# Nanobody variants against a Mycoplasma ribonuclease

The target is a ribonuclease from Mycoplasma.

Target sequence: MRYSFTEAEAASDESGKGDFFGGLHISLTYLDSEGYILLKNENILQKINDSKLLSDATVYYLAPKLQELLDWRILSISFEISEYNRIYEKFQNINLLLSYGHNLLWEKLEKLLREKGKLFPPKTIVDQFCTAKKYYQHLESINIEGINLTFFETKAEQKYLSCAISSIISRYLFLEEVDKLSKSLDYELPLGASSAVVRAFGVLHRKRGFKAEQYCKTHFKTLEEAKRLPSA

Starting nanobody sequence: EVQLVESGGGVVQPGRSLRLSCAASGFDDFFDYSHWVRQAPGKGLEWIGNIVLFVLTDYNPSLKSLVTISRDDSTNTLYLQMNSLRAEDTAIYYCARSKVYDDISGFAYWGKGTLVTVSS

Predicted starting complex, target first:
């Protein structure tokens, strides 16, 4: 078994940070013994364990099932692109925004567990996007005392089942957003921030009524690079 | 500091809907939670829910299906939409600001409240 489960745990992870098109999505998964049993009984645990790299098709398959099975144990915050750029203008730093967003979910979990009469889990993990020191410095800079967490680890989705699930949910939410944007544009938006997105922008900005802030993270240098390319 | 003024209270019949407003003036920290709290006659304070970043909401589970919190960022106005009102919804409704998620004892700034009376 790729993931061991020995005690209650929770983990948060995000998707969309490095993508020019679309917003930012953060998820937190709480797993207790009951939640683990739900996954085991539905053969979903095996699909997560057997995959080293989850395809988008597998993410689309697993995420709705995980949301249904785990229900209240999965919490998410979405900064969809329609609001993302206005929110980003208040932070001016992606790691500050992520620290804030992750902490909101951890505060929400603490409240939820208190209401259910459950103890906060001893194992709490953030899939590391910056060091733990920087995370708490970011929160302190906006006068927020963050929830005390145990582990900040890179590639935590490969180590902790709760993080693997949060990764799947966050990726699902991000992909769903991009699909909706692509449908509204009648154009399949590429992921990432490489040359493919610069080419897509070149095609799209010629469309009447196209507004970059409705589709793209405007703080990315990708936007300025795309605007400087000569048109044919 | 921020000053908060609620409005929209009054007498309303059971089953009707009502929208309360909270106008904020003065300095307002963008990262503060905006809260609605109510106090029924002879009862303690009851947290209704919050909104932060003008879009991210959370609610008291017992009230979640009955209320919606929203914010108009352009007017710095917080709203509470209440539906299918019942006599037990009679209360003084307050807006508040804090850095605290839902612990009412830690809320820093409060309005004076607006009375909602649900009666036939």
């Amino acid at each position: 078994m790729r993931y061991s489960f020995t005690e209650a745990e929770a983990a948060s992870d995000e998707s969309g940070k490095g993508d020019f098109f679309g917003g930012l999505h953060i998820s937190l998964t709480y797993l207790d013994s009951e939640g683990y049993i739900l996954l085991k009984n539905e053969n979903i645990l095996q699909k997560i364990n057997d995959s080293k790299l989850l395809s988008d098709a597998t993410v689309y398959y697993l995420a709705p099932k995980l949301q249904e099975l785990l229900d209240w144990r999965i919490l998410s915050i979405s900064f969809e692109i329609s609001e993302y750029n206005r929110i980003y203008e208040k932070f001016q730093n992606i790691n500050l925004l992520l620290s804030y967003g992750h902490n909101l979910l951890w505060e929400k979990l603490e409240k939820l567990l208190r209401e259910k009469g459950k103890l906060f889990p001893p194992k709490t993990i953030v899939d590391q996007f910056c060091t733990a020191k920087k995370y708490y410095q970011h929160l302190e800079s906006i006068n927020i005392e963050g929830i005390n967490l145990t582990f900040f680890e890179t590639k935590a989705e490969q180590k902790y089942l709760s993080c693997a699930i949060s990764s799947i949910i966050s990726r699902y939410l991000f992909l769903e957003e991009v699909d909706k944007l692509s449908k509204s544009l009648d154009y399949e938006l590429p992921l990432g921030a490489s040359s493919a997105v610069v080419r897509a922008f070149g095609v799209l900005h010629r469309k009447r009524g196209f507004k970059a802030e409705q589709y793209c993270k405007t703080h990315f240098k990708t936007l300025e690079e795309a605007k400087r390319l000569p048109s044919a | 500091e921020v000053q908060l003024v609620e409005s929209g209270g009054g007498v309303v019949q059971p089953g009707r809907s009502l929208r309360l407003s909270c106008a904020a003036s003065g300095f307002d920290d963008f990262f503060d939670y905006s809260h609605w709290v109510r106090q029924a006659p002879g009862k303690g304070l009851e947290w209704i829910g919050n909104i932060v970043l003008f879009v991210l909401t959370d609610y008291n589970p017992s009230l979640k299906s009955l209320v919606t919190i929203s914010r108009d960022d352009s007017t710095n106005t917080l709203y509470l939409q209440m539906n299918s009102l019942r006599a037990e919804d009679t209360a003084i409704y307050y807006c508040a600001r804090s850095k605290v998620y839902d612990d009412i004892s830690g809320f820093a700034y409060w309005g004076k409240g607006t009375l909602v009376t649900v009666s036939s």

All structures and effects on binding described here are computed predictions, and none has been confirmed by experiment.

## CDR1 and CDR2 on the hydrophobic patch

For the Phe30→Trp variant, the predicted binding affinity holds steady relative to the starting design. Phe30, in the binder's CDR1, rests against target Lys90, and the larger indole keeps that contact while reaching target Phe91 as well. Binder Phe31 gains a backbone hydrogen bond to target Tyr100, and CDR2 exchanges some partners, with Val55 leaving target Glu83 and Leu56 leaving target Phe79. Gains and losses may simply cancel. The starting sequence remains the working design.

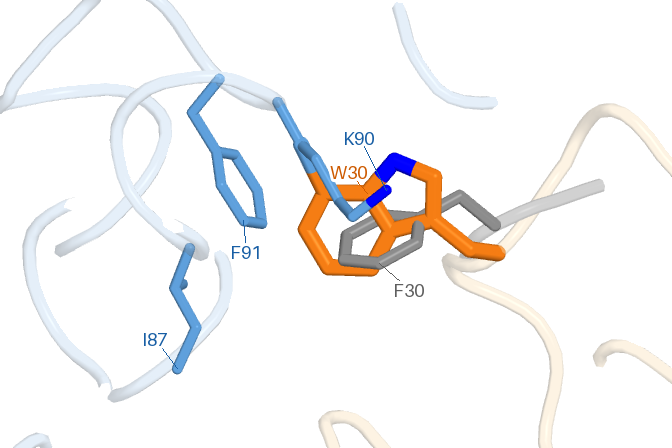
Phe30→Trp beside target Ile87, Lys90 and Phe91, with the old side chain in gray, the new one in orange and target residues in blue. Here and below, any dashes link polar atoms that lie close in one sampled model; the description keeps to bonds found in a majority of the models.

In this binder, Phe31→Asp + Tyr101→Glu is predicted to reduce binding sharply. In the working design, Phe31 lies against a hydrophobic patch formed by target Phe91, Tyr100 and Ile142, while Tyr101 in CDR3 lies along target Lys108 and Lys111. The variant cannot be placed on the target with confidence, so there are no new contacts to read. Burying a carboxylate against that patch would plausibly be costly, but two aromatic rings go at once and neither mutation can be blamed alone. Both are dropped.

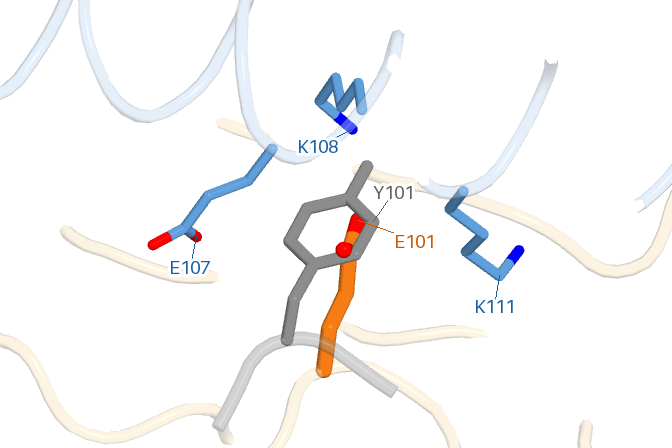
Tyr101→Glu, shown with target Glu107, Lys108 and Lys111.

With Val52→Phe, modelled binding weakens greatly. The compact valine in CDR2 touches Leu104 on a target helix, whereas the phenylalanine variant has no reliable docked arrangement. The likely reading is that this space cannot take a large, rigid ring, however hydrophobic. Valine stays.

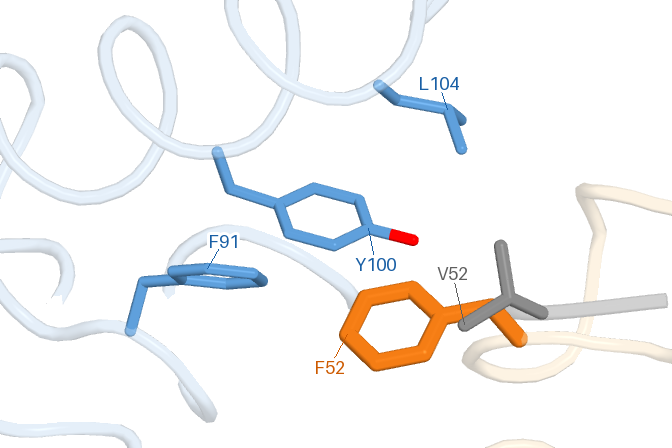
Val52→Phe, shown with target Phe91, Tyr100 and Leu104.

For the Phe31→Trp + Asp102→Gln variant, the computed affinity is about the same. Tryptophan covers target Phe91, Tyr100 and Ile142 just as phenylalanine does, and its backbone makes a hydrogen bond to that tyrosine, so the patch appears to accept a larger aromatic. In CDR3, Asp102 touches target Lys111 but sits near the like charge of target Glu115. Glutamine has no lasting contact, giving up the packing along with the presumed repulsion. Neither mutation is carried forward.

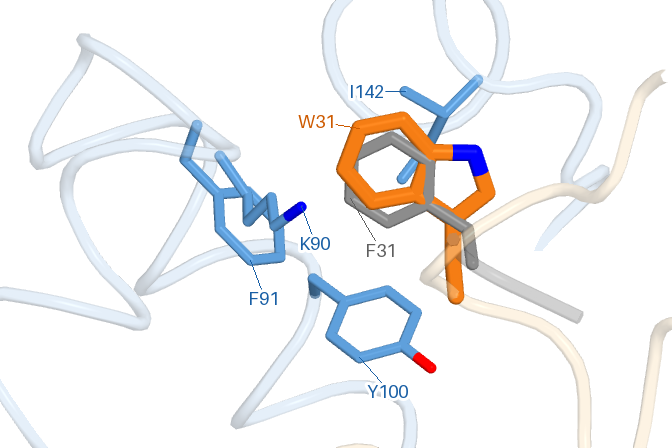
Phe31→Trp among target Lys90, Phe91, Tyr100 and Ile142.

In this binder, Val52→Leu + Asp102→Pro is not expected to alter binding appreciably. Leucine keeps valine's contact with target Leu104, suggesting that position 52 has room for a slightly longer aliphatic chain. Proline, like glutamine, makes no persistent contact from position 102. Nearby, binder Asp103 forms a salt bridge with target Lys111, while binder Lys99 slips away from target Asn143. The working design is unchanged.

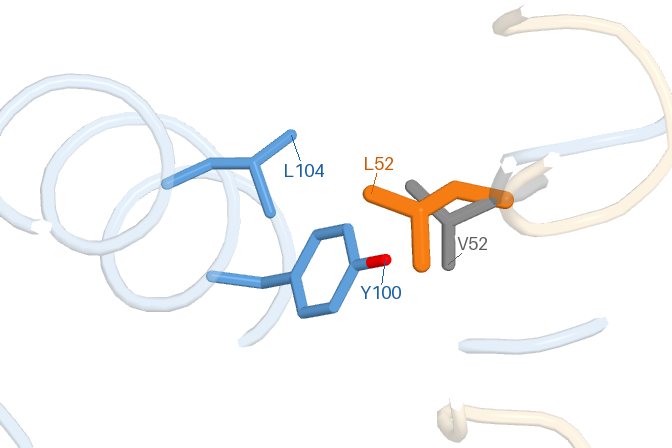
Val52→Leu next to target Tyr100 and Leu104.

## The Glu107 helix and the neighbouring strand

With Tyr33→Asn, predicted binding improves. The CDR1 tyrosine leans on target Leu104 and hydrogen-bonds to target Glu107, yet the asparagine that replaces it holds no steady contact at all. The gains are elsewhere: the backbone of binder Phe31 bonds to target Tyr100, binder Val100 settles against target Glu107, and binder Asp103 forms a salt bridge with target Arg114. Binder Asp102 also moves clear of target Glu115, although it loses target Lys111, and binder Lys99 loosens from target Asn143. One inference is that the bulky tyrosine, despite its own contacts, keeps the surrounding loops from seating well. This variant becomes the working design.

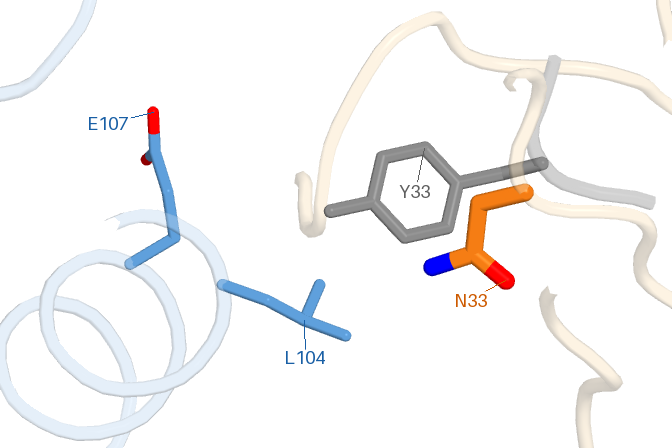
Tyr33→Asn, shown with target Leu104 and Glu107.

For the Leu56→Phe + Thr57→Lys variant, the modelled affinity rises. Leu56 in CDR2 touches Ile77 and Phe79 on a target strand, and phenylalanine spreads across both and the intervening Ser78. Position 57 has no stable contact with the target as either threonine or lysine. A broad ring covering more of the strand is the visible explanation, but the mutations are not tested separately, and an indirect contribution from the lysine is possible. Both join Asn33 in the working design.

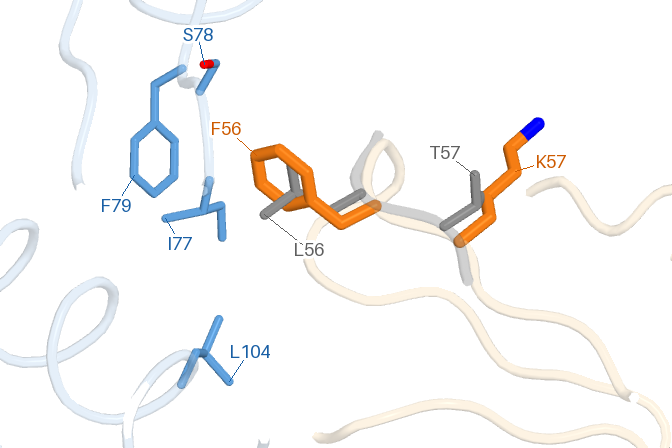
Leu56→Phe + Thr57→Lys, with target Ile77, Ser78, Phe79 and Leu104.

In this binder, Val100→Thr leaves predicted binding essentially where it is. The CDR3 valine sits against target Glu107. Threonine, nearly the same shape, keeps that contact, adds a hydrogen bond to the glutamate and also touches target Ile144. The new bond may only repay the cost of stripping water from its polar partners. The working design keeps valine.

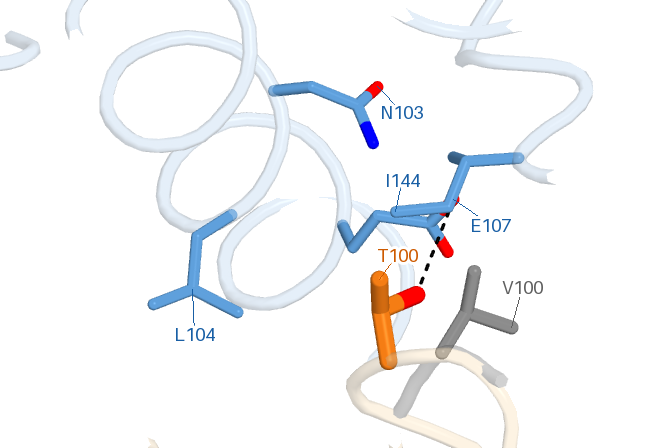
Val100→Thr among target Asn103, Leu104, Glu107 and Ile144.

With Val55→Gly + Val100→Thr, computed binding weakens severely. Binder Thr100 makes the same contacts as in the previous variant, where it is neutral, so suspicion falls on the glycine. Val55 in CDR2 rests on target Glu83, and removing its side chain costs more than that contact. Binder Leu53 loses target Phe91, and binder Phe56 shifts from target Ser78 and Phe79 toward target Leu104 and Leu105. A branched valine restricts the backbone where glycine frees it, so Val55 probably helps hold CDR2 in the shape that fits the strand. The pair is set aside.

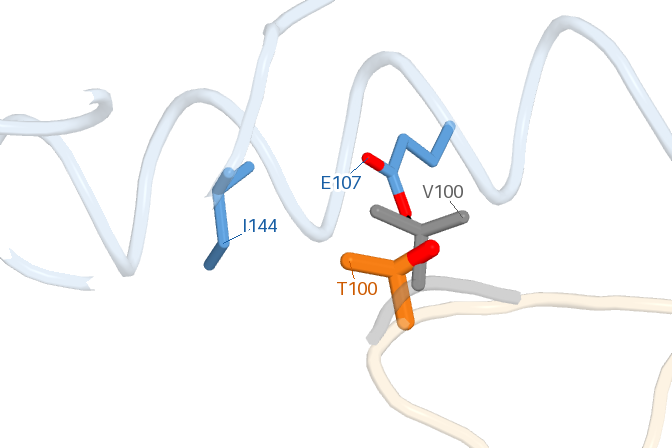
Val100→Thr in the double variant, with target Glu107 and Ile144.

## The aromatic side chains of CDR1 and CDR3

For the Phe31→Val + Tyr101→Trp variant, the predicted affinity declines. Valine gives up the ring's contacts with target Phe91, Tyr100 and Ile142, along with the backbone hydrogen bond, and touches only target Ile144. Binder Tyr101, which in the working design spans target Leu104, Glu107 and Lys108, retains only Glu107 as a tryptophan. Both sites lose coverage, so either could contribute, and neither mutation is kept.

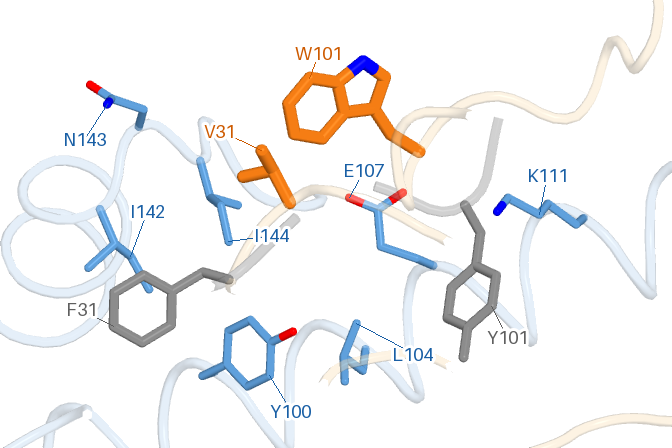
Phe31→Val + Tyr101→Trp, with target Tyr100, Leu104, Glu107, Lys111, Ile142, Asn143 and Ile144.

In this binder, Phe31→Tyr makes no real difference to modelled binding. The ring preserves all of phenylalanine's contacts, and the added hydroxyl bonds to the backbone of target Lys90. Binder Tyr101 also gains a backbone hydrogen bond to target Glu107. As with tryptophan, the aromatic face seems to be what matters at position 31, and an extra polar contact adds little. Phenylalanine stays.

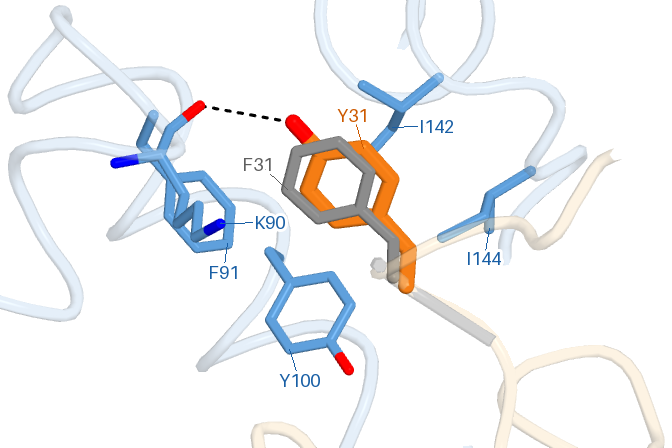
Phe31→Tyr among target Lys90, Phe91, Tyr100, Ile142 and Ile144.

With Tyr101→Gln, binding is expected to hold steady. Glutamine loses the tyrosine's contact with target Leu104 but still lies along target Glu107 and Lys108, reaches target Lys111, and bonds to Glu107 through its backbone. These long, charged side chains apparently accept a neutral polar neighbour about as well as a ring. The working design retains tyrosine.

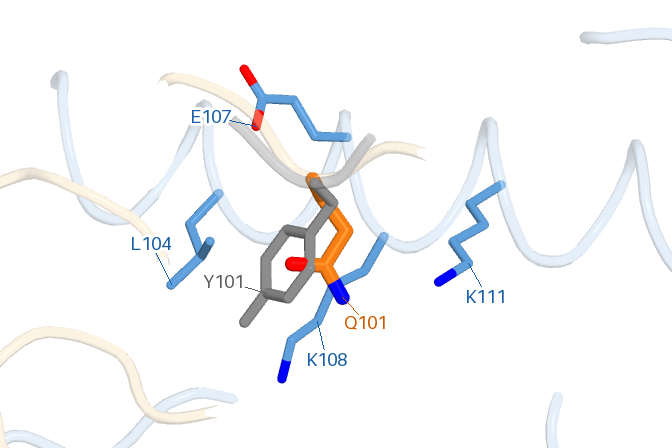
Tyr101→Gln alongside target Leu104, Glu107, Lys108 and Lys111.

## The bases of CDR1 and CDR3

For the Asn33→Leu variant, the computed affinity improves. Asparagine has no steady partner and leucine only grazes target Tyr100, so direct contact explains little. The clearer changes are in CDR3, where Tyr101 gains a backbone hydrogen bond to target Glu107 and a contact with target Lys111, and Asp102 forms a salt bridge with target Arg114. A medium-sized nonpolar side chain may support the neighbouring loops without the crowding suspected for tyrosine. Leu33 enters the working design.

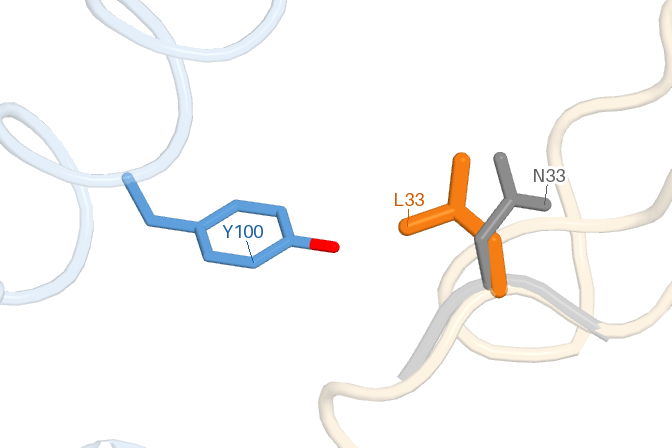
Asn33→Leu near target Tyr100.

In this binder, Lys99→Phe is predicted to reduce binding drastically. The CDR3 lysine only brushes Asn143 and Ile144 in a target loop, and phenylalanine finds no lasting contact. The salt bridge between binder Asp102 and target Arg114 disappears too. These changes hardly account for so large a drop, though the ring may disturb the conformation of CDR3. Lysine is retained.

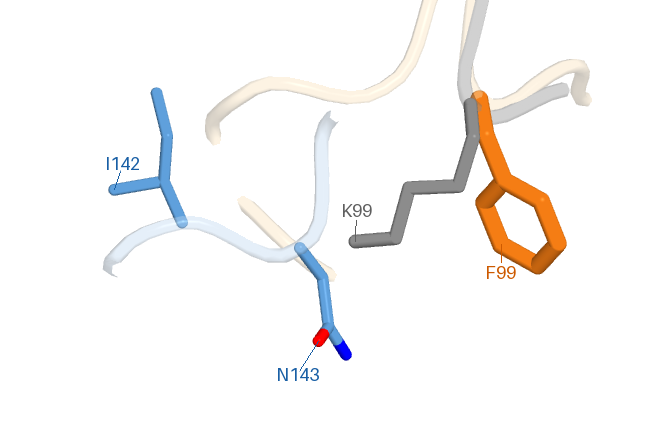
Lys99→Phe near target Ile142 and Asn143.

## The interface as a whole

The best design of the series carries Tyr33→Leu + Leu56→Phe + Thr57→Lys. Its predicted binding is far better than that of the starting design, and its modelled interface is moderately confident.

Final sequence: EVQLVESGGGVVQPGRSLRLSCAASGFDDFFDLSHWVRQAPGKGLEWIGNIVLFVFKDYNPSLKSLVTISRDDSTNTLYLQMNSLRAEDTAIYYCARSKVYDDISGFAYWGKGTLVTVSS

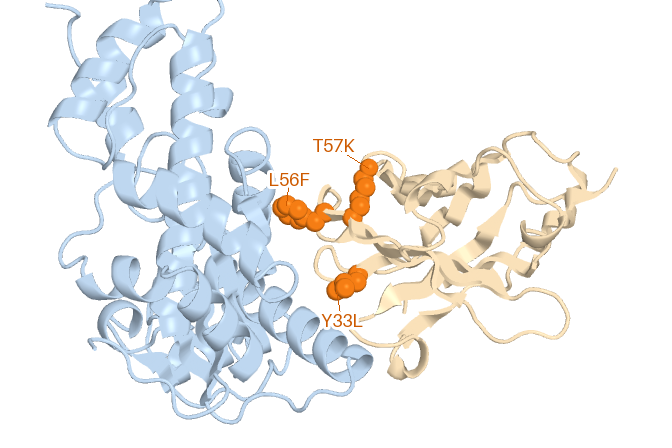
The final complex, with the target in pale blue, the binder in pale orange and the side chains that differ from the start as orange spheres.

The predictions favor an aromatic ring at binder position 31, laid against target Phe91, Tyr100 and Ile142, with phenylalanine, tyrosine and tryptophan all serving. In CDR2 they favor a modest aliphatic residue at 52, Leu53 against the target's aromatic rings, valine at 55, and phenylalanine at 56 across the target strand from Ile77 to Phe79, the last tested only together with Lys57. At binder position 33, leucine ranks above asparagine and asparagine above tyrosine, apparently through effects on neighbouring loops.

Along the target's charged helix, the favored design places binder Val100 and Tyr101 against target Glu107, with threonine and glutamine as their respective tolerated substitutes. Acidic residues complete the fit: binder Asp58 pairs with target Lys108, and binder Asp102 and Asp103 with target Arg114.

The predictions argue against phenylalanine at binder positions 52 and 99 and against glycine at 55. Small or acidic residues at 31 also look unfavorable, although each is tested only alongside a mutation at 101. Extra hydrogen bonds alone bring no clear predicted gain, and the preference seems to be for side chains that let all three loops sit on the target together.